# Minibinder variants against hemerythrin

The target is hemerythrin from Sipunculidae.

Target sequence: GFPVPDPFIWDASFKTFYDDLDNQHKQLFQAILTQGNVGGATAGDNAYACLVAHFLFEEAAMQVAKYGGYGAHKAAHEEFLGKVKGGSADAAYCKDWLTQHIKTIDFKYKGKL

Starting binder: QTLEEEDIKKLKEAVKFAEEKYKNGELPFPPYSIENFIKYFEKKIGKDDPELFKKIKKLLLEQ

Predicted structure:
């Protein structure tokens, strides 16, 4: 898989070239970095809130563009959110998941939104 | 797959939830705002589908 940044800071290798989405991705990196563990009562709620808002926006963007990969992409989001909400997604898991998700699944929508 | 009103309402509620986290000091940065989302959809469909854009904007701005 793709290397996970250490420290966990967004860099240009993660560019989707959609400013709104790239800015939201930067915030997700910050949420995961500052929280440590995503599953904590208060801290987990913060990362979860940011993730839910970002995923719903990204999905809406895919729908207005009529992007053919919408269904599979949404399913990946739902699977991850279930682990975060259920408390089984520690910081290392979330860093790896976000890294792979952006560079494999998000990158499929480059030029299509 | 058609963008539904429920999807936009869920987005609005998620942003409001994150905004409350920011206001009470739990989130260290402000979430991406409703205004930013409106600007995005205006740029993407404002000219090509103005009725859909107006509907999205209305749903995002509802209390």
């Amino acid at each position: 898989g793709f290397p996970v940044p250490d420290p966990f800071i967004w860099d240009a290798s993660f560019k989707t070239f959609y400013d709104d989405l790239d800015n939201q991705h930067k915030q997700l990196f910050q949420a995961i970095l500052t929280q440590g563990n995503v599953g904590g009562a208060t801290a987990g709620d913060n990362a979860y809130a940011c993730l839910v808002a970002h995923f719903l926006f990204e999905e809406a963007a895919m729908q207005v563009a009529k992007y053919g990969g919408y269904g599979a992409h949404k399913a990946a989001h739902e699977e991850f959110l279930g682990k975060v909400k259920g408390g089984s997604a520690d910081a290392a898991y979330c860093k790896d998941w976000l890294t792979q998700h952006i560079k494999t699944i998000d990158f499929k929508y480059k030029g299509k939104l | 797959q058609t963008l539904e009103e429920e999807d936009i309402k869920k987005l609005k509620e998620a942003v409001k939830f994150a905004e409350e986290k920011y206001k009470n000091g739990e989130l260290p940065f402000p979430p991406y705002s409703i205004e930013n989302f409106i600007k995005y959809f205006e740029k993407k469909i404002g000219k090509d589908d103005p009725e859909l854009f107006k509907k999205i904007k209305k749903l995002l701005l509802e209390q």

All structures and outcomes here are model predictions, and none has been tested experimentally.

## 1. L11I/A14S/L27P/I56T

In the binder's first helix, Leu11 packs against target Leu56 and Phe57, and Ala14 against target Val52 and Ala53. Loop residue Leu27 rests on target Asn46 and Cys50, while Ile56, in the third helix, grazes target Val64. For binding to the target, these mutations are predicted to be very harmful, so the starting binder remains the parent sequence.

The variant has no reliable docked structure. A polar serine at a nonpolar contact and a proline constraining the loop are possible causes.

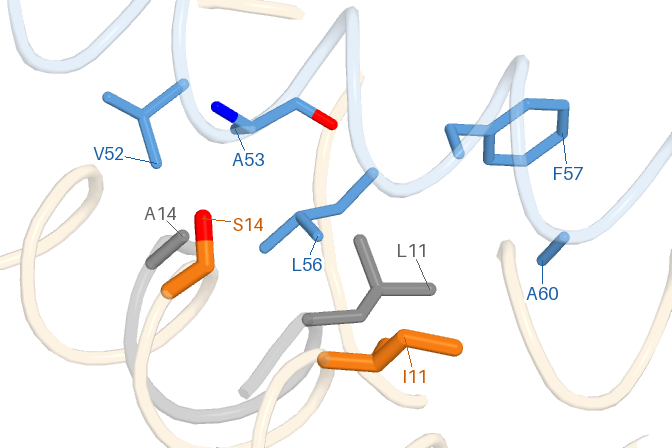
A14S and L11I near target Val52, Ala53, Leu56 and Phe57, with old side chains gray, new ones orange and target residues blue. The close-ups each come from a single predicted structure, whose polar contacts are dashed; the text goes by what most predictions agree on, which may be fewer bonds.

## 2. K21L/L27E

Binder Lys21, in the first helix, lies against target Asp45 and Asn46, near Leu27's contact with target Asn46 and Cys50. With K21L/L27E, the modelled complex seems much more loosely bound, and the pair is dropped.

Leu21 keeps only Asn46, Glu27 hardly reaches its partners, and binder Phe29 loses target Gln30, Ala31 and Cys50. A carboxylate probably suits this packing site poorly, though removing the positive charge beside Asp45 may also matter.

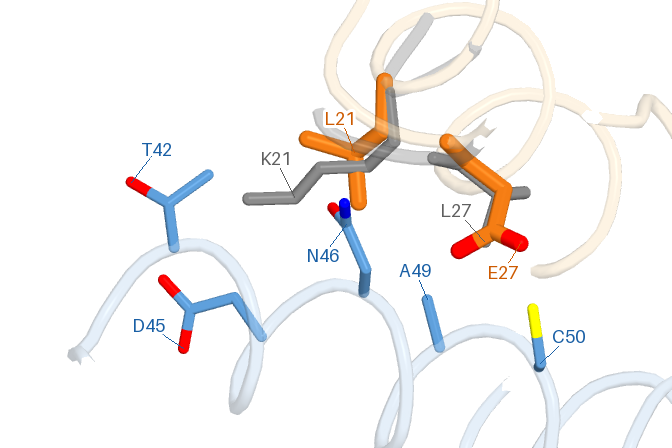
K21L and L27E near target Asp45, Asn46 and Cys50.

## 3. F29Y/I45K

Phe29, in the binder's loop, sits among target Gln27, Gln30, Ala31 and Cys50. Ile45, in the second helix, covers target Val64. Relative to the parent sequence, F29Y/I45K is predicted to strongly disfavor complex formation, and it is discarded.

Tyr29 retains only Gln30, suggesting that the added hydroxyl fits poorly. Lys45 still reaches Val64 but brings a charge to a nonpolar contact.

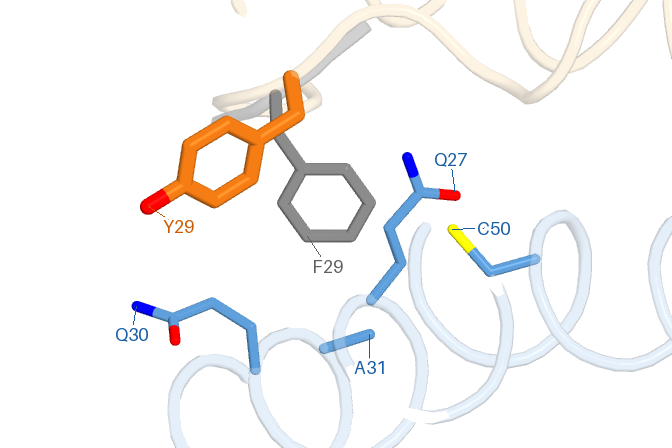
F29Y near target Gln27, Gln30, Ala31 and Cys50.

## 4. L11M/Y32R

Binder Leu11 contacts target Leu56 and Phe57, and loop residue Tyr32 lies against target Asp20, Asn23 and Gln24. Given L11M/Y32R, the variant is expected to fall far short of the parent sequence in binding, and it goes no further.

No dependable placement emerges. Both replacements are flexible and may pack less snugly, but there are no contacts to confirm this.

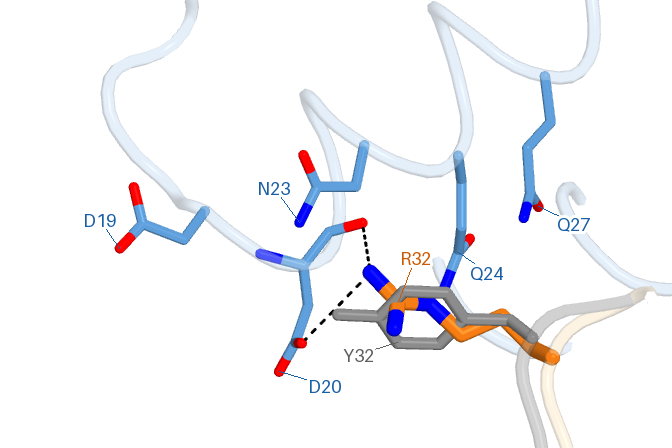
Y32R near target Asp20, Asn23 and Gln24.

## 5. F29L/N36K

Binder Phe29 spans target Gln27, Gln30, Ala31 and Cys50, while Asn36, in the second helix, brushes target Asp20. With F29L/N36K, the binder is predicted to hold the target less firmly, so the parent sequence stays.

Leu29 only skims Gln27, and Lys36 finds no lasting partner despite the nearby aspartate. Together with the tyrosine variant, this suggests that the site favors a nonpolar side chain shaped like phenylalanine.

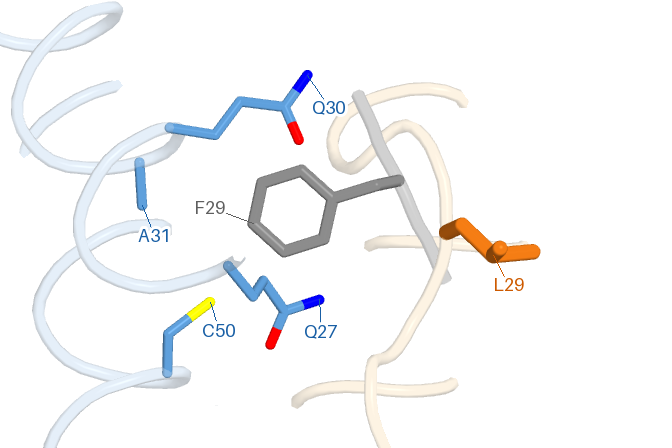
F29L near target Gln27, Gln30, Ala31 and Cys50.

## 6. L11Q/K21L/E26I/Y32F

Binder Leu11 packs against target Leu56 and Phe57, Lys21 against target Asp45 and Asn46, and Tyr32 against target Asp20, Asn23 and Gln24. Loop residue Glu26 makes a backbone hydrogen bond to Asn46. For this set, the model expects binding to fall sharply, and none of it is kept.

The binder's position becomes uncertain. A polar glutamine against Leu56 and Phe57 is a plausible liability, but the mutations cannot be judged separately.

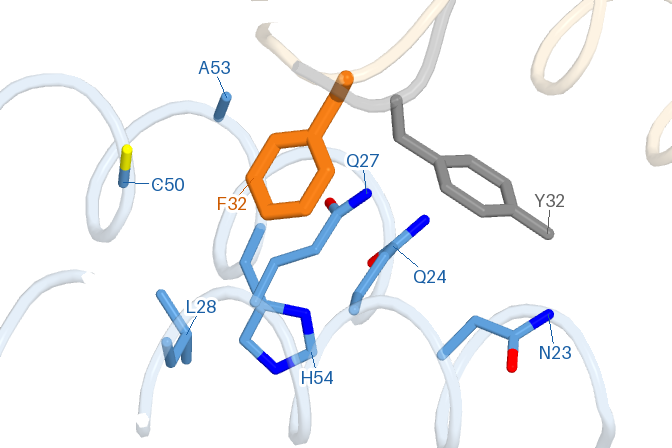
Y32F near target Gln24, Gln27, Ala53 and His54.

## 7. D7E/Y32H

Asp7, in the binder's first helix, lightly touches target Gln63, and Tyr32 meets target Asp20, Asn23 and Gln24. For binding, D7E/Y32H is predicted to be harmful, and it is set aside.

Glu7 makes only glancing contact with target Gln63 and Lys74. His32 hydrogen-bonds to target Gln27 but gives up Asp20, and binder Leu27 loses target Asn46. The new bond may not repay the packing lost with a smaller, more polar ring.

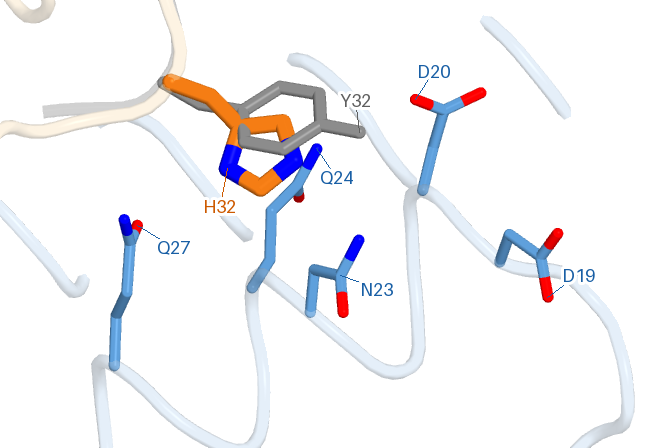
Y32H near target Asp20, Asn23, Gln24 and Gln27.

## 8. L27M/Y32N/Y40F/I45M

In the binder's loop, Leu27 contacts target Asn46 and Cys50, and Tyr32 contacts target Asp20, Asn23 and Gln24. In the second helix, Tyr40 touches target Asp20, Phe57 and Ala61, and Ile45 touches target Val64. With these mutations, the modelled complex seems far more loosely bound, leaving the parent sequence unchanged.

No trustworthy arrangement is found. Losing the ring at position 32 may contribute, as may the other changes.

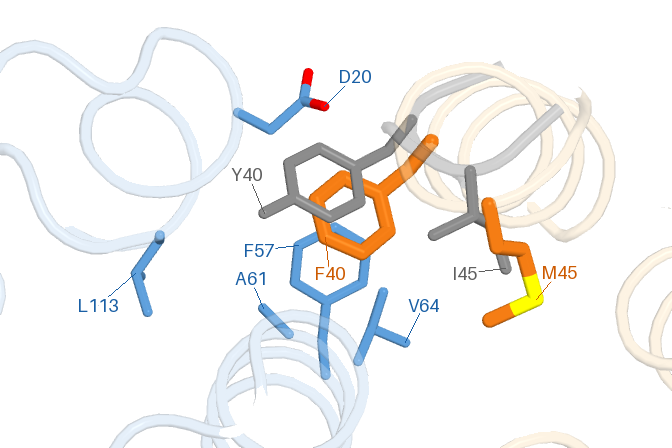
Y40F and I45M near target Asp20, Phe57, Ala61 and Val64.

## 9. L3F/F41N

Leu3, near the binder's N-terminus, lies on target Ala60 and Gln63. Phe41, in the second helix, covers target Phe57, Ala60 and Val64. Relative to the parent sequence, L3F/F41N seems in the model to strongly disfavor complex formation, and it is abandoned.

The binder shifts. Phe3 reaches target Leu56, Glu59 and Ala60, while Asn41 scarcely meets Phe57 and Ala60. Binder Ala14 and Phe17 lose target Ala53 and Ala49, respectively. A small polar amide probably cannot replace a ring on this hydrophobic patch, though the bulkier Phe3 may also drive the shift.

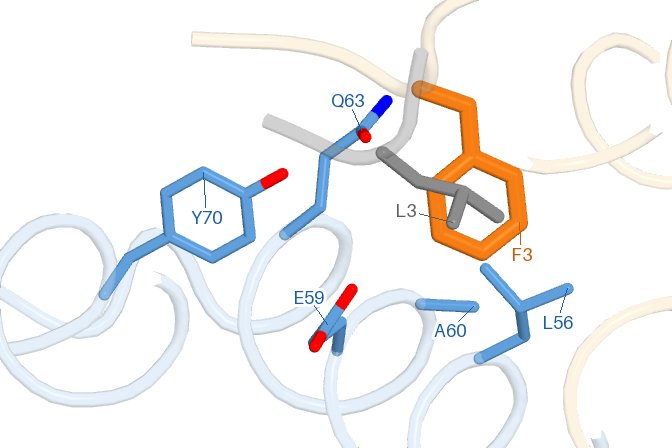
L3F near target Leu56, Glu59, Ala60 and Gln63, with the old binder laid onto the new pose.

## 10. L11I/P30K

Binder Leu11 rests on target Leu56 and Phe57, and loop residue Pro30 makes a backbone hydrogen bond to target Gln27. Given L11I/P30K, the variant is expected to surpass the parent sequence in binding, and it becomes the new parent.

Lys30 preserves the backbone bond, while Ile11 only grazes target Leu56 and Ala60. Binder Tyr32 gains target Phe57, and binder Lys44 hydrogen-bonds to the backbone of target Leu113. Removing proline may let the loop settle better, although neither mutation is tested alone.

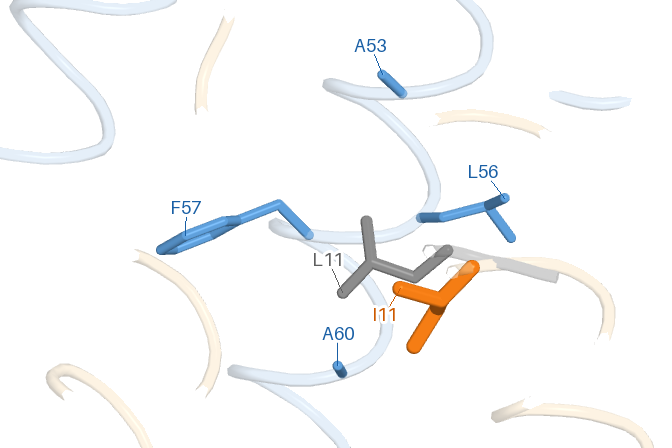
L11I near target Leu56, Phe57 and Ala60.

## 11. D7Q/E26N/P28N/F37T

Binder Asp7 brushes target Gln63, Glu26 bonds through its backbone to target Asn46, and loop residue Pro28 skims target Gln30 and Thr34. Phe37, in the second helix, packs against target Phe57. With these mutations, the binder is predicted to hold the target more firmly, and all are carried forward.

Gln7 hydrogen-bonds to Gln63, Asn26 keeps the backbone bond, Asn28 stays peripheral, and the smaller Thr37 still contacts Phe57. Binder Tyr32 gains hydrogen bonds to target Asp20 and Gln27. The added polar contacts may explain the improvement, which belongs to the whole set.

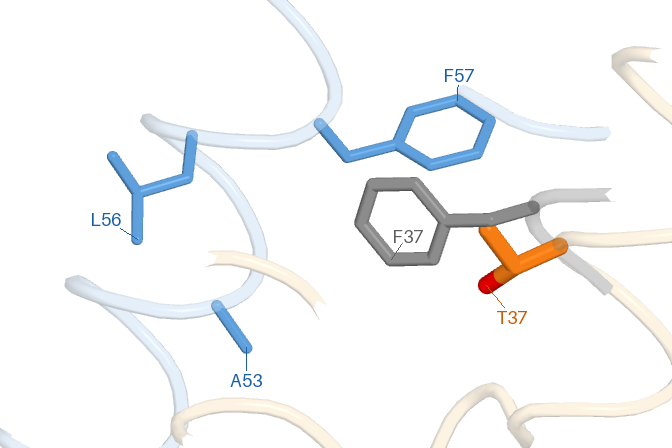
F37T near target Ala53, Leu56 and Phe57.

## 12. T2S/A14I

Binder Thr2 makes a backbone hydrogen bond to target Gln63, and Ala14 sits against target Val52 and Ala53. For T2S/A14I, the model expects binding to fall steeply, so the pair is not retained.

The model cannot place this variant with confidence. Isoleucine may crowd a close approach between helices. With the earlier serine variant, this hints that position 14 should be both small and nonpolar.

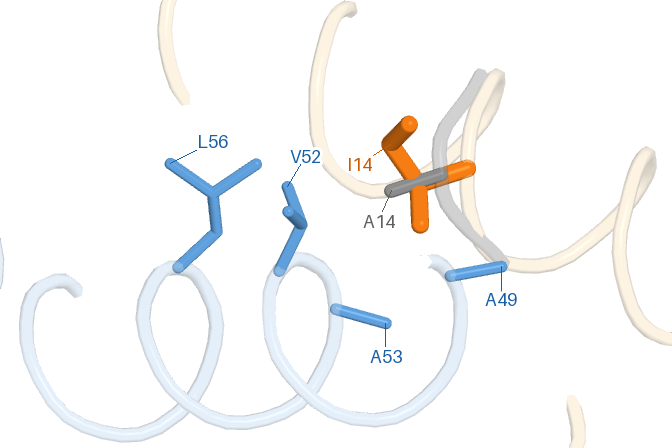
A14I near target Ala49, Val52, Ala53 and Leu56.

## 13. I11L/Y32F

Binder Ile11 contacts target Leu56. Tyr32 packs against target Asp20, Gln24 and Phe57, hydrogen-bonding to Asp20 and, through the backbone, to target Gln27. For binding, I11L/Y32F is predicted to be beneficial, and this variant becomes the parent sequence.

Leu11 regains Phe57. Phe32 leaves Asp20 and reaches target Ala53 and His54 while keeping its other partners. Better nonpolar packing at either position could account for the gain. Y32F also appears in variant 6, whose poor result may therefore reflect its other mutations or its different parent.

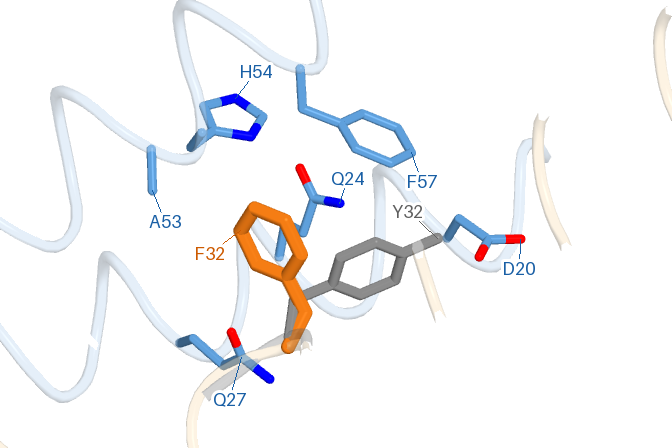
Y32F near target Asp20, Gln24, Ala53, His54 and Phe57.

## 14. A18V/F32Y

Ala18, in the binder's first helix, just reaches target Ala49. Phe32 packs against target Gln24, Ala53, His54 and Phe57. With A18V/F32Y, the modelled complex seems about as tightly bound, and the parent sequence is retained.

Val18 packs against target Ala49 and Cys50, while Tyr32 trades Ala53 and His54 for its hydrogen bond to target Asp20. Either both mutations are nearly neutral or their effects cancel.

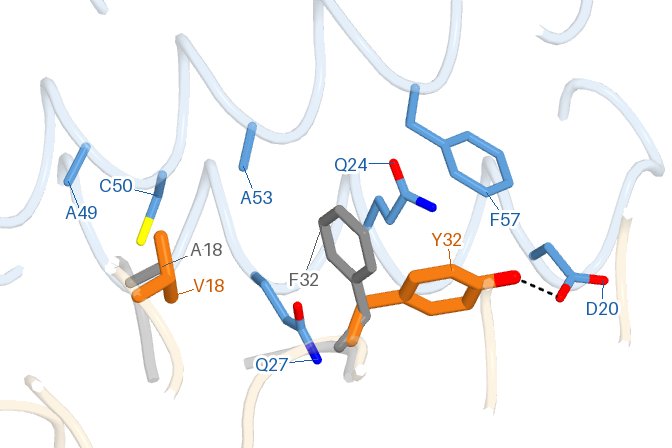
F32Y and A18V near target Asp20, Gln24, Ala49, Cys50 and Phe57.

## 15. L11I/V15Y

Binder Leu11 contacts target Leu56 and Phe57, and Val15, a helical turn away, grazes target Ala53. Relative to the parent sequence, L11I/V15Y is predicted to strongly disfavor complex formation, and it is dropped.

Ile11 loses Phe57. Tyr15 packs against Ala53, while binder Phe32 loses Ala53 and target His54. Since isoleucine is tolerated in variant 10, crowding by the new ring is the likelier cause.

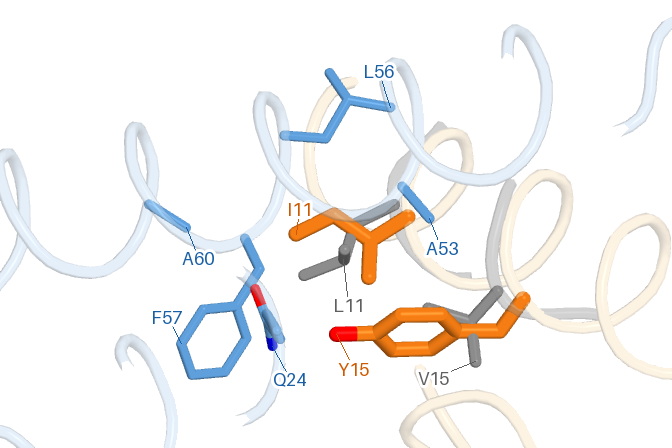
L11I and V15Y near target Ala53, Leu56 and Phe57.

## 16. Q1Y/L3V/F29Y/F32M

Binder Gln1 brushes target Gln63, and Leu3 lies on target Ala60 and Gln63. Phe29 contacts target Gln27, Gln30, Ala31 and Cys50, and Phe32 contacts target Gln24, Ala53, His54 and Phe57. Given these mutations, the variant is expected to fall short of the parent sequence in binding, and it is not adopted.

Tyr1 remains marginal, and Val3 trades Ala60 for target Val64. Tyr29 moves to target Lys26 and Gln27, and Met32 loses Phe57 and the backbone bond to Gln27. Binder Lys21 and Asn26 lose their hydrogen bonds to target Asn46, suggesting a poorly seated loop.

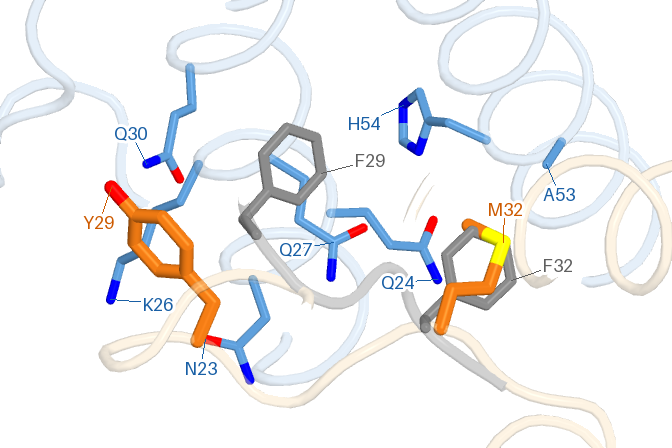
F32M and F29Y near target Gln24, Lys26, Gln27, Ala53 and His54.

## 17. Q1D/V15F/N26L/L27F

Binder Gln1 and Val15 lightly touch target Gln63 and Ala53, respectively. Asn26 makes a backbone hydrogen bond to target Asn46, and Leu27 packs against Asn46 and target Cys50. With these mutations, the binder is predicted to hold the target much less firmly, so the parent sequence stands.

Asp1 and Phe27 keep the same partners, but Leu26 packs against Asn46 without the hydrogen bond. Phe15 reaches Ala53 and target Phe57, and binder Phe32 again loses Ala53 and target His54. Rings at positions 15 and 32 probably compete for space.

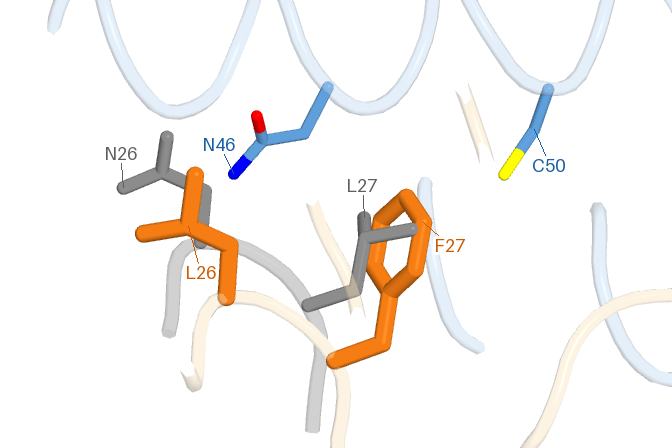
L27F and N26L near target Asn46 and Cys50.

## The final design

Variant 13 is the best overall and is predicted to bind far better than the starting binder, with a confidently modelled interface. It carries D7Q/E26N/P28N/P30K/Y32F/F37T, with Leu11 restored.

Final sequence: QTLEEEQIKKLKEAVKFAEEKYKNGNLNFKPFSIENTIKYFEKKIGKDDPELFKKIKKLLLEQ

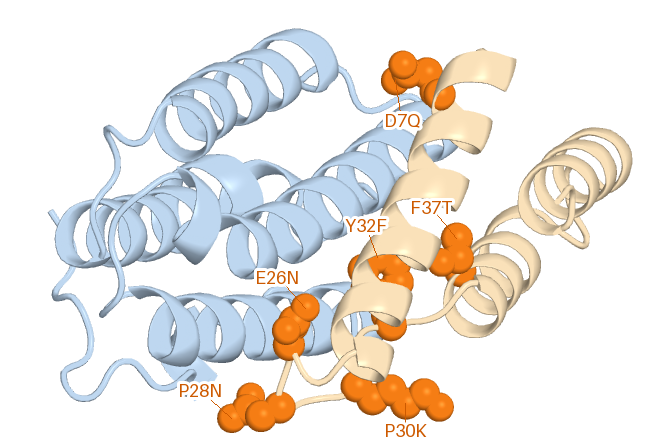
The final complex, with the target pale blue, the binder pale orange and side chains that differ from the start as orange spheres.

## What the predictions favor

Because every variant combines mutations, preferences at individual positions are inferences.

The predictions favor hydrophobic coverage of the target helix running from Ala49 to Val64. Binder Leu11 covers target Leu56 and Phe57, with isoleucine sometimes tolerated. Binder Leu3, Phe17, Tyr40, Phe41 and Ile45 extend that coverage, and threonine suffices at position 37. Small side chains, Ala14 and Val15, suit the close approach to target Ala53.

In the binder's loop, the model favors leucine at 27 against target Asn46 and Cys50, phenylalanine at 29 beside target Ala31 and Cys50, and phenylalanine or tyrosine at 32 against target Gln24 and Phe57. Polar contacts frame this core: binder Lys21 and the backbone at 26 bond to target Asn46, the backbone at 32 bonds to target Gln27, binder Lys43 forms a salt bridge with target Asp20, and binder Lys44 bonds to the backbone of target Leu113.

The predictions argue against polar or charged residues at binder positions 11, 27, 41 and 45, bulk at 14 and 15, tyrosine or leucine at 29, and small or flexible replacements for the ring at 32.